# Mutating a helical minibinder against an antibiotic biosynthesis monooxygenase

The starting design was a 94-residue minibinder that rested its first and third helices on a gammaproteobacterial antibiotic biosynthesis monooxygenase.

Target sequence: MIKVIIERFVAESLESTYLNYMQETMQELSKFPGYVKGYSLQDKHDSRHFIVISNWKAECHWDKWLHSNERRAVIDRIQPLLDGPEKHTILEIPNQ

Starting design: SAHRRRRSLRERADAIIRQGEKIIRYAEEKQRGDPVLRSLVNELKDLVRRLKELRRRGANSEARRREIERLIREVRRLMPEILDEAPRQSRRSQ

Backbone model:
Amino acid sequence: MIKVIIERFVAESLESTYLNYMQETMQELSKFPGYVKGYSLQDKHDSRHFIVISNWKAECHWDKWLHSNERRAVIDRIQPLLDGPEKHTILEIPNQ
Amino acid sequence: SAHRRRRSLRERADAIIRQGEKIIRYAEEKQRGDPVLRSLVNELKDLVRRLKELRRRGANSEARRREIERLIREVRRLMPEILDEAPRQSRRSQ
């Protein structure tokens, strides 16, 4: 079990577009092998700051998703919305 | 409300130009045979070009400041429209 945290800052005025797109992204993600569970969250104190939390059975499944055509298609549309690069943090789940 | 200048008009124009150019690059890669998307992209290119031109000339009058602000608003309005159109055309990669 691993947990992946993605942080994104969306350009001002594009937050609604990002939210709409992320609904489709989470639907595609939920079908991907090795995906367990996840959330797309927005910072209550900075509406442009978004966090995706996802759990995977193993890092190899995350790695396959990260390099997949499915991910590329849905993430490619997000990059023009971002104000800077997204950040990834890969974590082990301590004691299930 | 707060049109407080935490950023100058020039800084806001620079930011929206940069954002607009990102959207143009993204949409140009996705606009194969889509005359609606091409028309929207051409409109955004024109807005960005006009904004760059006014920035180069300088905002030395209230009329020029108002025109720069108007162009910024038009770019902001147009960017989501392009993004909504582009996903419908973007790809058949499987």
């Amino acid at each position: 079990m691993i947990k992946v945290i993605i942080e994104r800052f969306v350009a001002e005025s594009l937050e609604s577009t990002y939210l709409n797109y992320m609904q489709e992204t989470m639907q595609e993600l939920s079908k991907f092998p090795g995906y367990v569970k996840g959330y797309s969250l927005q910072d209550k104190h900075d509406s442009r700051h978004f966090i995706v939390i996802s759990n995977w059975k193993a890092e190899c499944h995350w790695d396959k998703w990260l390099h997949s055509n499915e991910r590329r298609a849905v993430i490619d549309r997000i990059q023009p919305l971002l104000d800077g690069p997204e950040k990834h943090t890969i974590l082990e789940i301590p004691n299930q | 409300s707060a049109h407080r200048r935490r950023r100058s008009l020039r800084e806001r124009a620079d930011a929206i130009i940069r954002q607009g150019e990102k959207i143009i690059r993204y949409a140009e890669e996705k606009q194969r045979g889509d005359p609606v998307l091409r028309s929207l992209v051409n409109e955004l290119k024109d807005l960005v070009r006009r904004l760059k031109e006014l920035r180069r000339r300088g905002a030395n009058s209230e009329a020029r400041r108002r025109e720069i602000e108007r162009l910024i608003r038009e770019v902001r309005r147009l960017m989501p429209e392009i993004l909504d159109e582009a996903p419908r055309q973007s790809r058949r990669s499987q």

On helix 1, Gln19 and Lys22 hydrogen-bonded to the target's backbone, Ile23 and Tyr26 lay against target Pro80, and Lys30 paired with target Asp76. Helix 3 covered target Leu14, Pro80 and Leu81. Every structure here, and every gain, loss or tie, comes from computation rather than measurement.

## Helix 3 and the N-terminal loop

The first design was Arg76Gly + Pro87Asp. Arg76 had formed a salt bridge with target Glu12, and Pro87 had packed on target Arg77. The modelled interface improved greatly, making this the current lead. Asp87 now paired with target Arg77, while Gly76 only grazed target Ser13. The binder shifted, letting its Arg12 take over target Glu12 but costing contacts from Ile23, Tyr26 and Lys30. The new charge pair and the shift may both have helped.

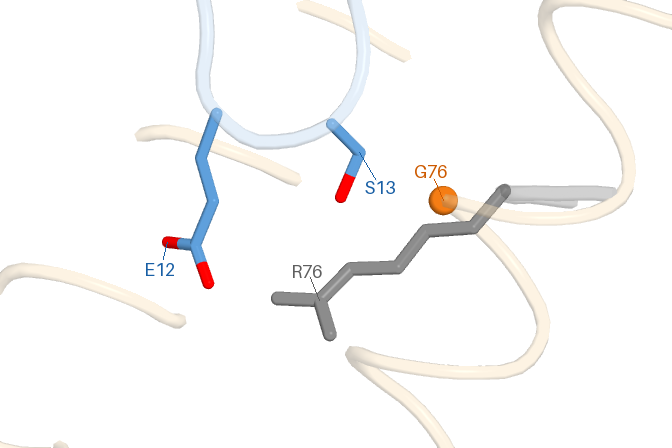
Arg76Gly near target Glu12 and Ser13, with the old side chain gray, the new one orange and target residues blue. Dashes in these pictures mark polar contacts in a single prediction; the text counts only contacts that most of the models share.

His3Arg + Arg4His changed loop residues that had brushed target Asp46 and His45, respectively. The predicted effect was neutral, and the lead stayed. Arg3 packed on target Phe9 and His4 on target His45 and Asp46, apparently adding little.

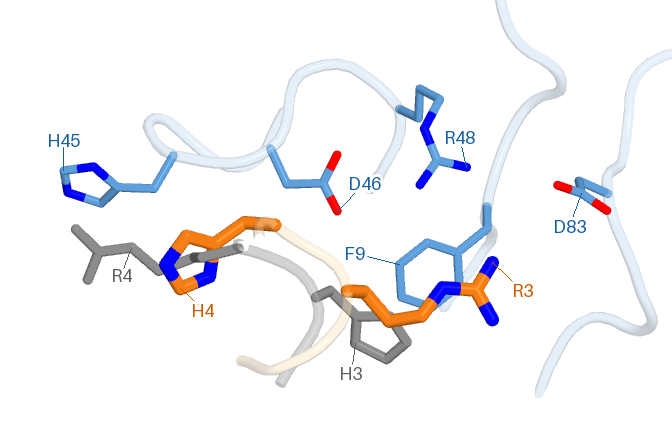
His3Arg and Arg4His with target Phe9, His45, Asp46, Arg48 and Asp83.

In His3Lys + Ala15Asn + Gly76Asn, the original histidine and glycine had only skimmed the target, and Ala15 had no lasting contact. This design was predicted to bind worse. Asn76 hydrogen-bonded to target Ser13 and helix 1 regained contacts, but the binder's Arg12 lost its salt bridge, possibly a costly trade.

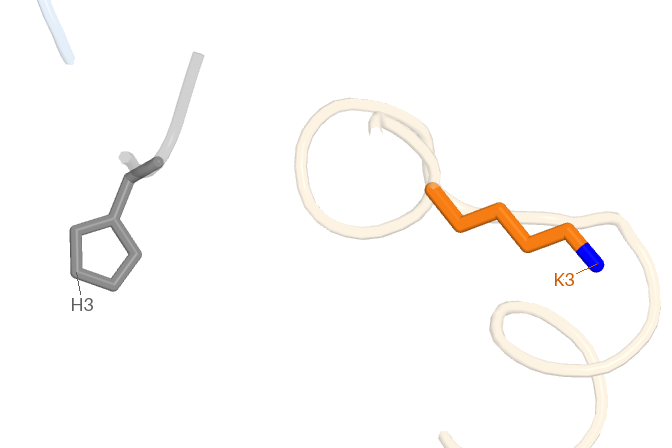
His3Lys, with the old binder overlaid on the new pose and no target residue near enough to show.

Ala15Asn + Gly76Ser revisited the non-contacting alanine and the glycine beside target Ser13. The result was a large predicted loss. Ser76 hydrogen-bonded to that serine and helix 1 again recovered contacts, so the contacts offer no explanation. Both designs with Asn15 also replaced Gly76, leaving either position suspect.

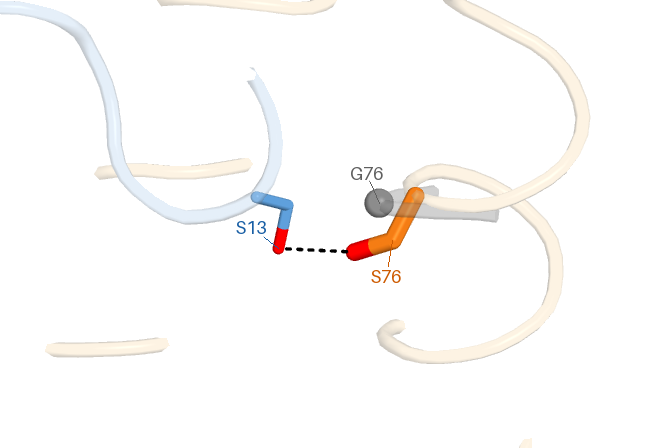
Gly76Ser beside target Ser13.

## Around the target's Pro80

Ala15Ser + Lys22Arg paired the same alanine with a lysine that had packed on target Pro80 and bonded to the backbone of target Leu82. It was computed to be unfavorable. Arg22 kept both interactions, Ser15 hydrogen-bonded to target Asp83, and Arg7 reached target Arg48. Bringing those two positive charges together may have hurt.

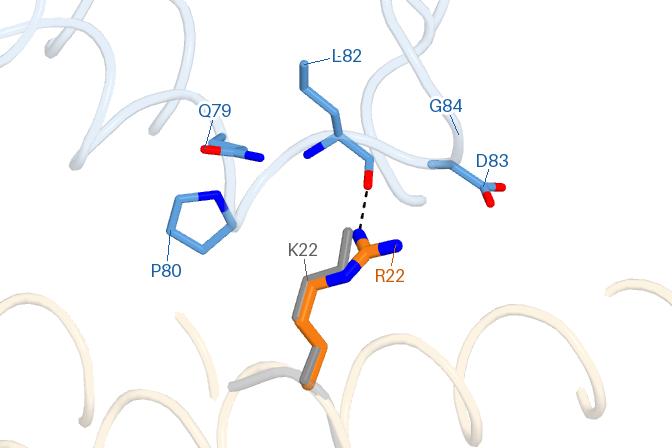
Lys22Arg among target Gln79, Pro80, Leu82 and Asp83.

Next came Lys52Glu + Pro80Val. Lys52, on helix 2, had no steady target contact, while the binder's Pro80 had rested on target Leu14. The design was predicted to bind better and became the current lead. Val80 touched the target only lightly, but Leu83 gained packing on target Leu14 and Leu81. Removing a proline may have let helix 3 settle, although Glu52 could also have contributed from a distance.

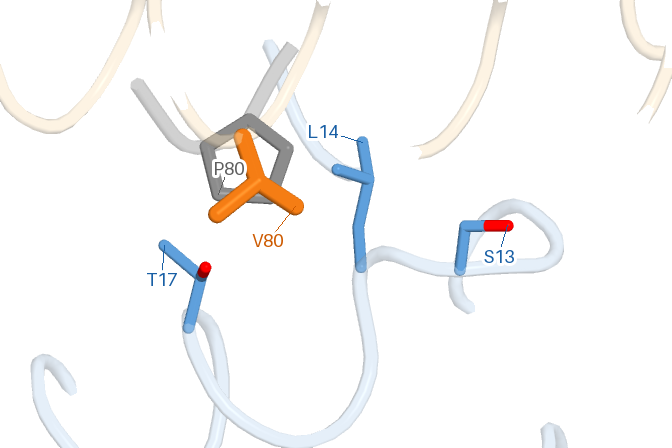
Pro80Val near target Ser13, Leu14 and Thr17.

Gln19Leu + Tyr26Trp altered helix 1. Gln19 had packed on target Ala11 and Leu14 and bonded to the backbone of target Pro80, whose ring Tyr26 touched. The modelled interface deteriorated sharply, and no reliable pose emerged. Leucine's side chain cannot hydrogen-bond and tryptophan needs more room than tyrosine, so either could have been responsible.

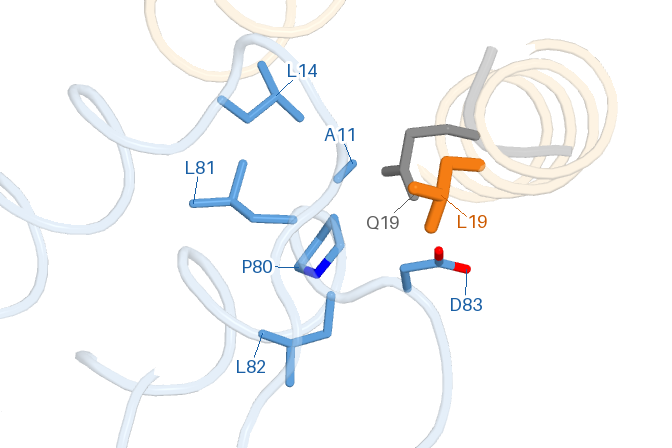
Gln19Leu with target Ala11, Leu14 and Pro80 through Asp83.

In Arg18Pro + Lys22Phe, the arginine had just reached target Asp83, while the lysine had bonded to the backbone of target Gln79 and Leu82. The predicted effect was strongly negative, and the binder could not be placed with confidence. Phenylalanine cannot supply those bonds, and a proline probably disrupted helix 1.

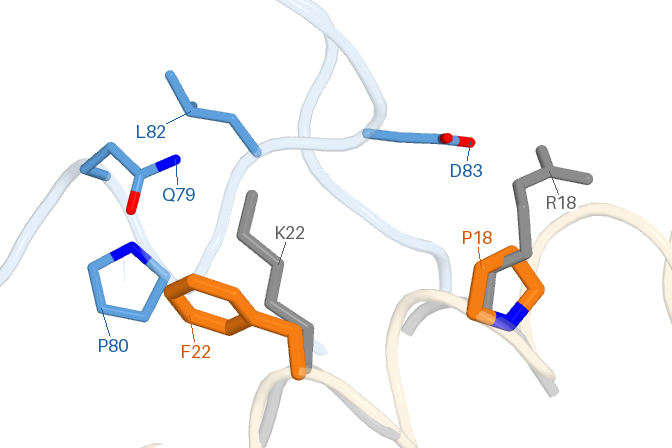
Arg18Pro and Lys22Phe, overlaid on the earlier pose, near target Gln79, Pro80, Leu82 and Asp83.

Of the residues changed by Ile23Val + Glu62Pro + Ile82Val, only Ile23 had steady contact, against target Pro80. This brought a predicted gain and a new lead. Val23 scarcely met that proline, but Gln19 added a bond to the backbone of target Leu82, and Tyr26 and Lys30 re-engaged target Asp76. Arg7 lost target Glu12, and Gln19 lost target Leu14. The smaller valine may have let helix 1 reseat, though no mutation was tested alone.

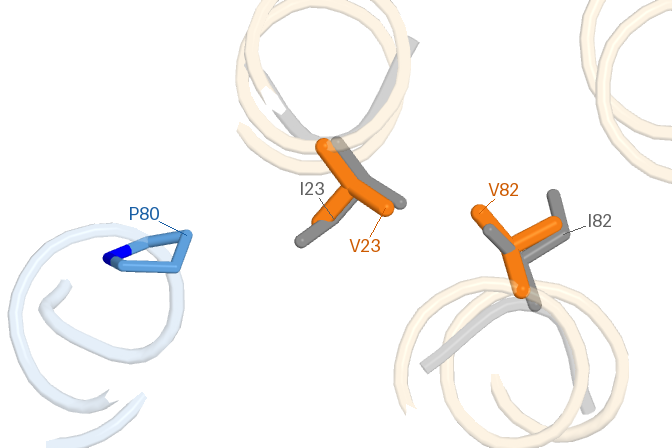
Ile23Val and Ile82Val with target Pro80.

Arg4Ser + Gln19Asn + Val41Leu shortened the glutamine bonded to the backbone of target Pro80 and Leu82; the other two residues had no regular contact. The predicted effect was negative. Asn19 kept both bonds, but Tyr26 came off target Asp76 and Leu83 off target Pro80. Perhaps the shorter amide held on at the expense of packing elsewhere.

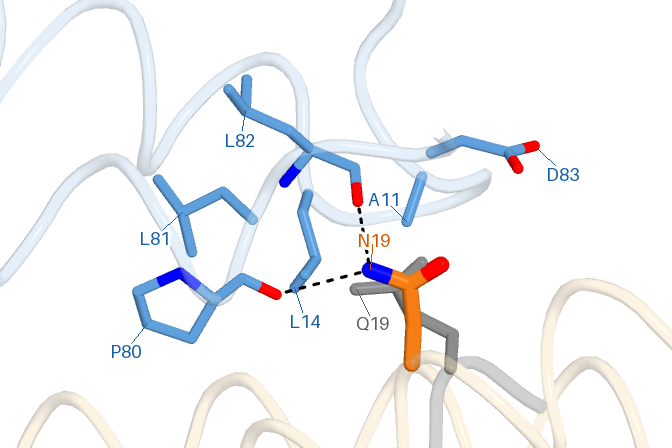
Gln19Asn with target Ala11, Leu14 and Pro80 through Asp83.

## The target's Ala11 to Leu14 loop and the periphery

With Arg4Ser + Ile16Lys + Met79Gln, the free arginine changed alongside an isoleucine that had grazed target Glu12 and Ser13 and a methionine packed on target Leu14. The modelled interface deteriorated. Lys16 hydrogen-bonded to both loop residues and Gln79 stayed on the leucine, but Gln19 and Leu83 lost their hold on target Pro80, which probably mattered more.

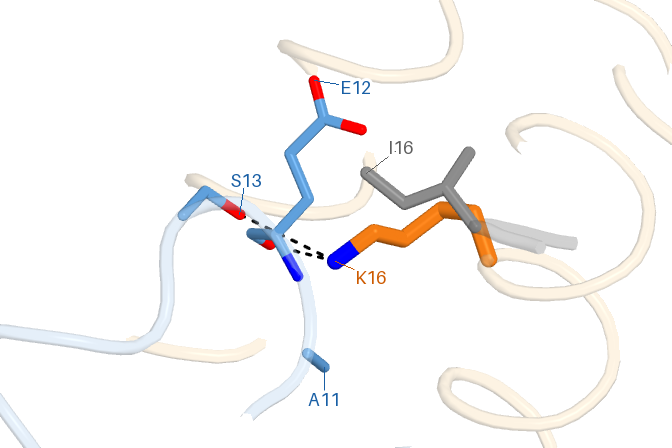
Ile16Lys beside target Ala11, Glu12 and Ser13.

Ile16Lys + Met79Gln made the same changes facing the target loop while keeping Arg4. It too was predicted to bind worse, so that loss did not require Arg4Ser. Lys16 made the same bonds, Leu83 again left target Pro80, and Gln19 lost its bond to target Leu82. A polar glutamine may also be a poor cover for a leucine.

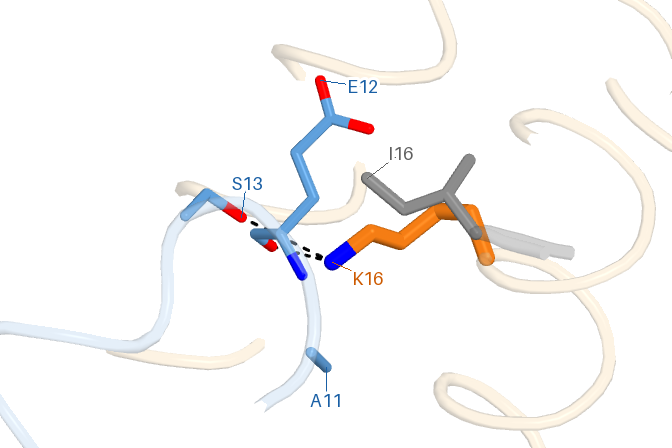
Ile16Lys with target Ala11, Glu12 and Ser13.

Arg12Trp + Leu83Ala replaced the partner of target Glu12 and the leucine spanning target Leu14, Pro80 and Leu81. It was computed to be highly unfavorable, leaving no dependable pose. Tryptophan carries no charge and alanine is probably too short to cover that patch, but their effects cannot be separated.

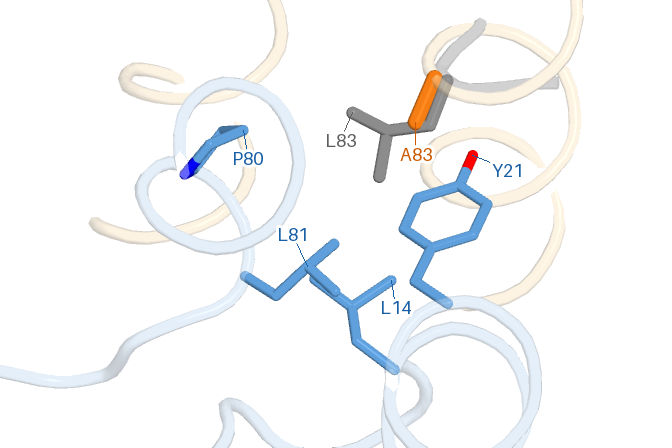
Leu83Ala, overlaid on the earlier pose, with target Leu14, Tyr21, Pro80 and Leu81.

Arg4Ser + Gln19Asn + Met79Gln combined the loop change with mutations of the backbone-bonding glutamine and the methionine on target Leu14. It was predicted to bind much worse. Asn19 lost the bond to target Leu82, and Gln79 made only glancing contact. Weakening both helices' grip at once may explain the size of the drop.

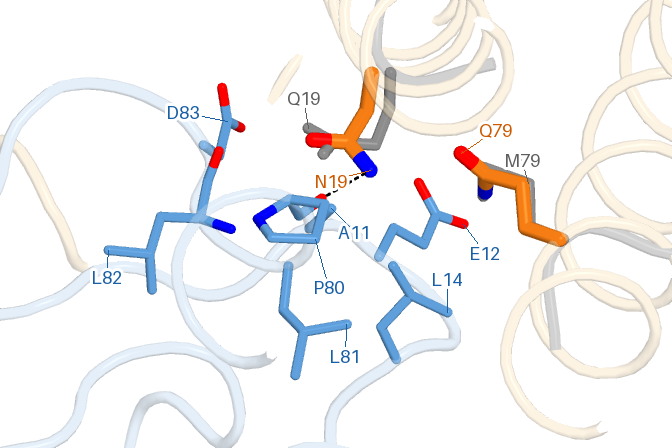
Gln19Asn and Met79Gln with target Ala11, Glu12, Leu14 and Pro80 through Asp83.

Ala2Pro + His3Ser + Ile16Lys changed two unengaged loop residues and the isoleucine skimming target Glu12 and Ser13. A predicted loss followed. Pro2 packed on target Phe9 and Lys16 again made its hydrogen bonds, so the contacts leave the loss unexplained.

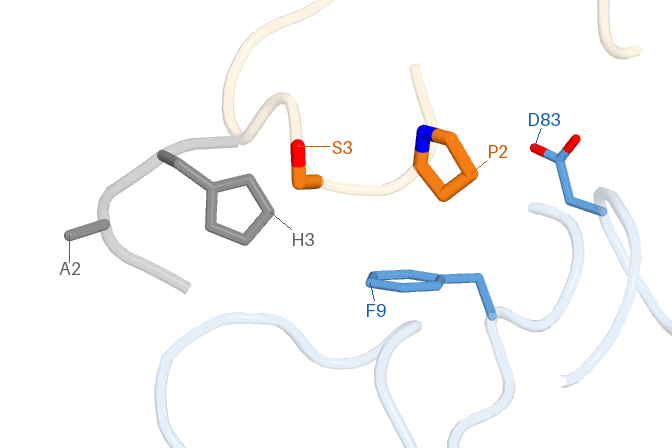
Ala2Pro and His3Ser near target Phe9 and Asp83, with the old binder overlaid on the new pose.

Ser8Thr + Arg77Glu involved two binder residues without steady target contacts. Predicted binding was essentially unchanged, and the lead was kept. Neither new residue engaged the target, and Asp87's added packing on target Tyr21 seemed to matter little.

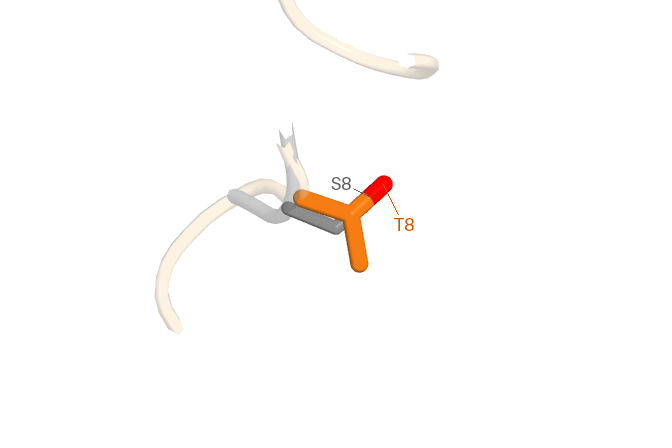
Ser8Thr, with no target residue close enough to show.

## What the target wants

The best design carried Ile23Val + Lys52Glu + Glu62Pro + Arg76Gly + Pro80Val + Ile82Val + Pro87Asp. It had a confidently modelled interface and was predicted to bind far better than the start.

Final sequence: SAHRRRRSLRERADAIIRQGEKVIRYAEEKQRGDPVLRSLVNELKDLVRRLEELRRRGANSPARRREIERLIREVGRLMVEVLDEADRQSRRSQ

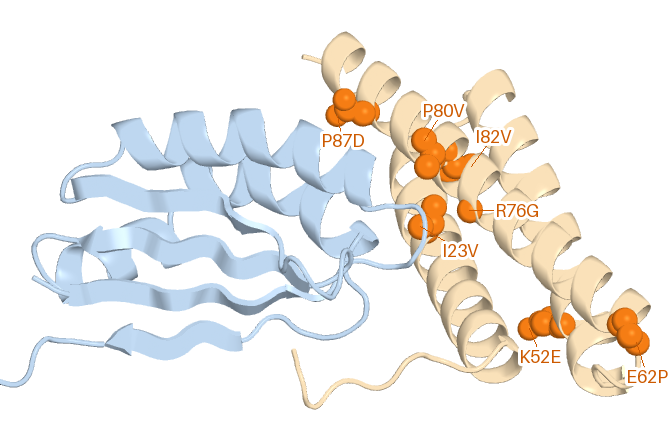
The final complex, with the target pale blue, the binder pale orange and the changed side chains as orange spheres.

The predictions favor nonpolar cover for target Leu14, Pro80 and Leu81, supplied by the binder's Met79 and Leu83, with Tyr26 also on the proline. They favor long hydrogen-bond donors, Gln19 and Lys22, for the target backbone at Gln79, Pro80 and Leu82. Around that center, they favor complementary charges: Arg12 for target Glu12, Lys30 for target Asp76 and Asp87 for target Arg77. Arg7 and Arg91 also paired with target Asp83 and Glu24, though each sat near a target arginine.

Since mutations always came in groups, the cautions are inferences. The predictions argue against nonpolar replacements at binder positions 19 and 22, shortening Gln19 or Leu83, and proline at 18. Every design that put a polar side chain at 15, 16 or 79, or replaced Gly76 with one, was predicted to bind worse, even when it gained hydrogen bonds.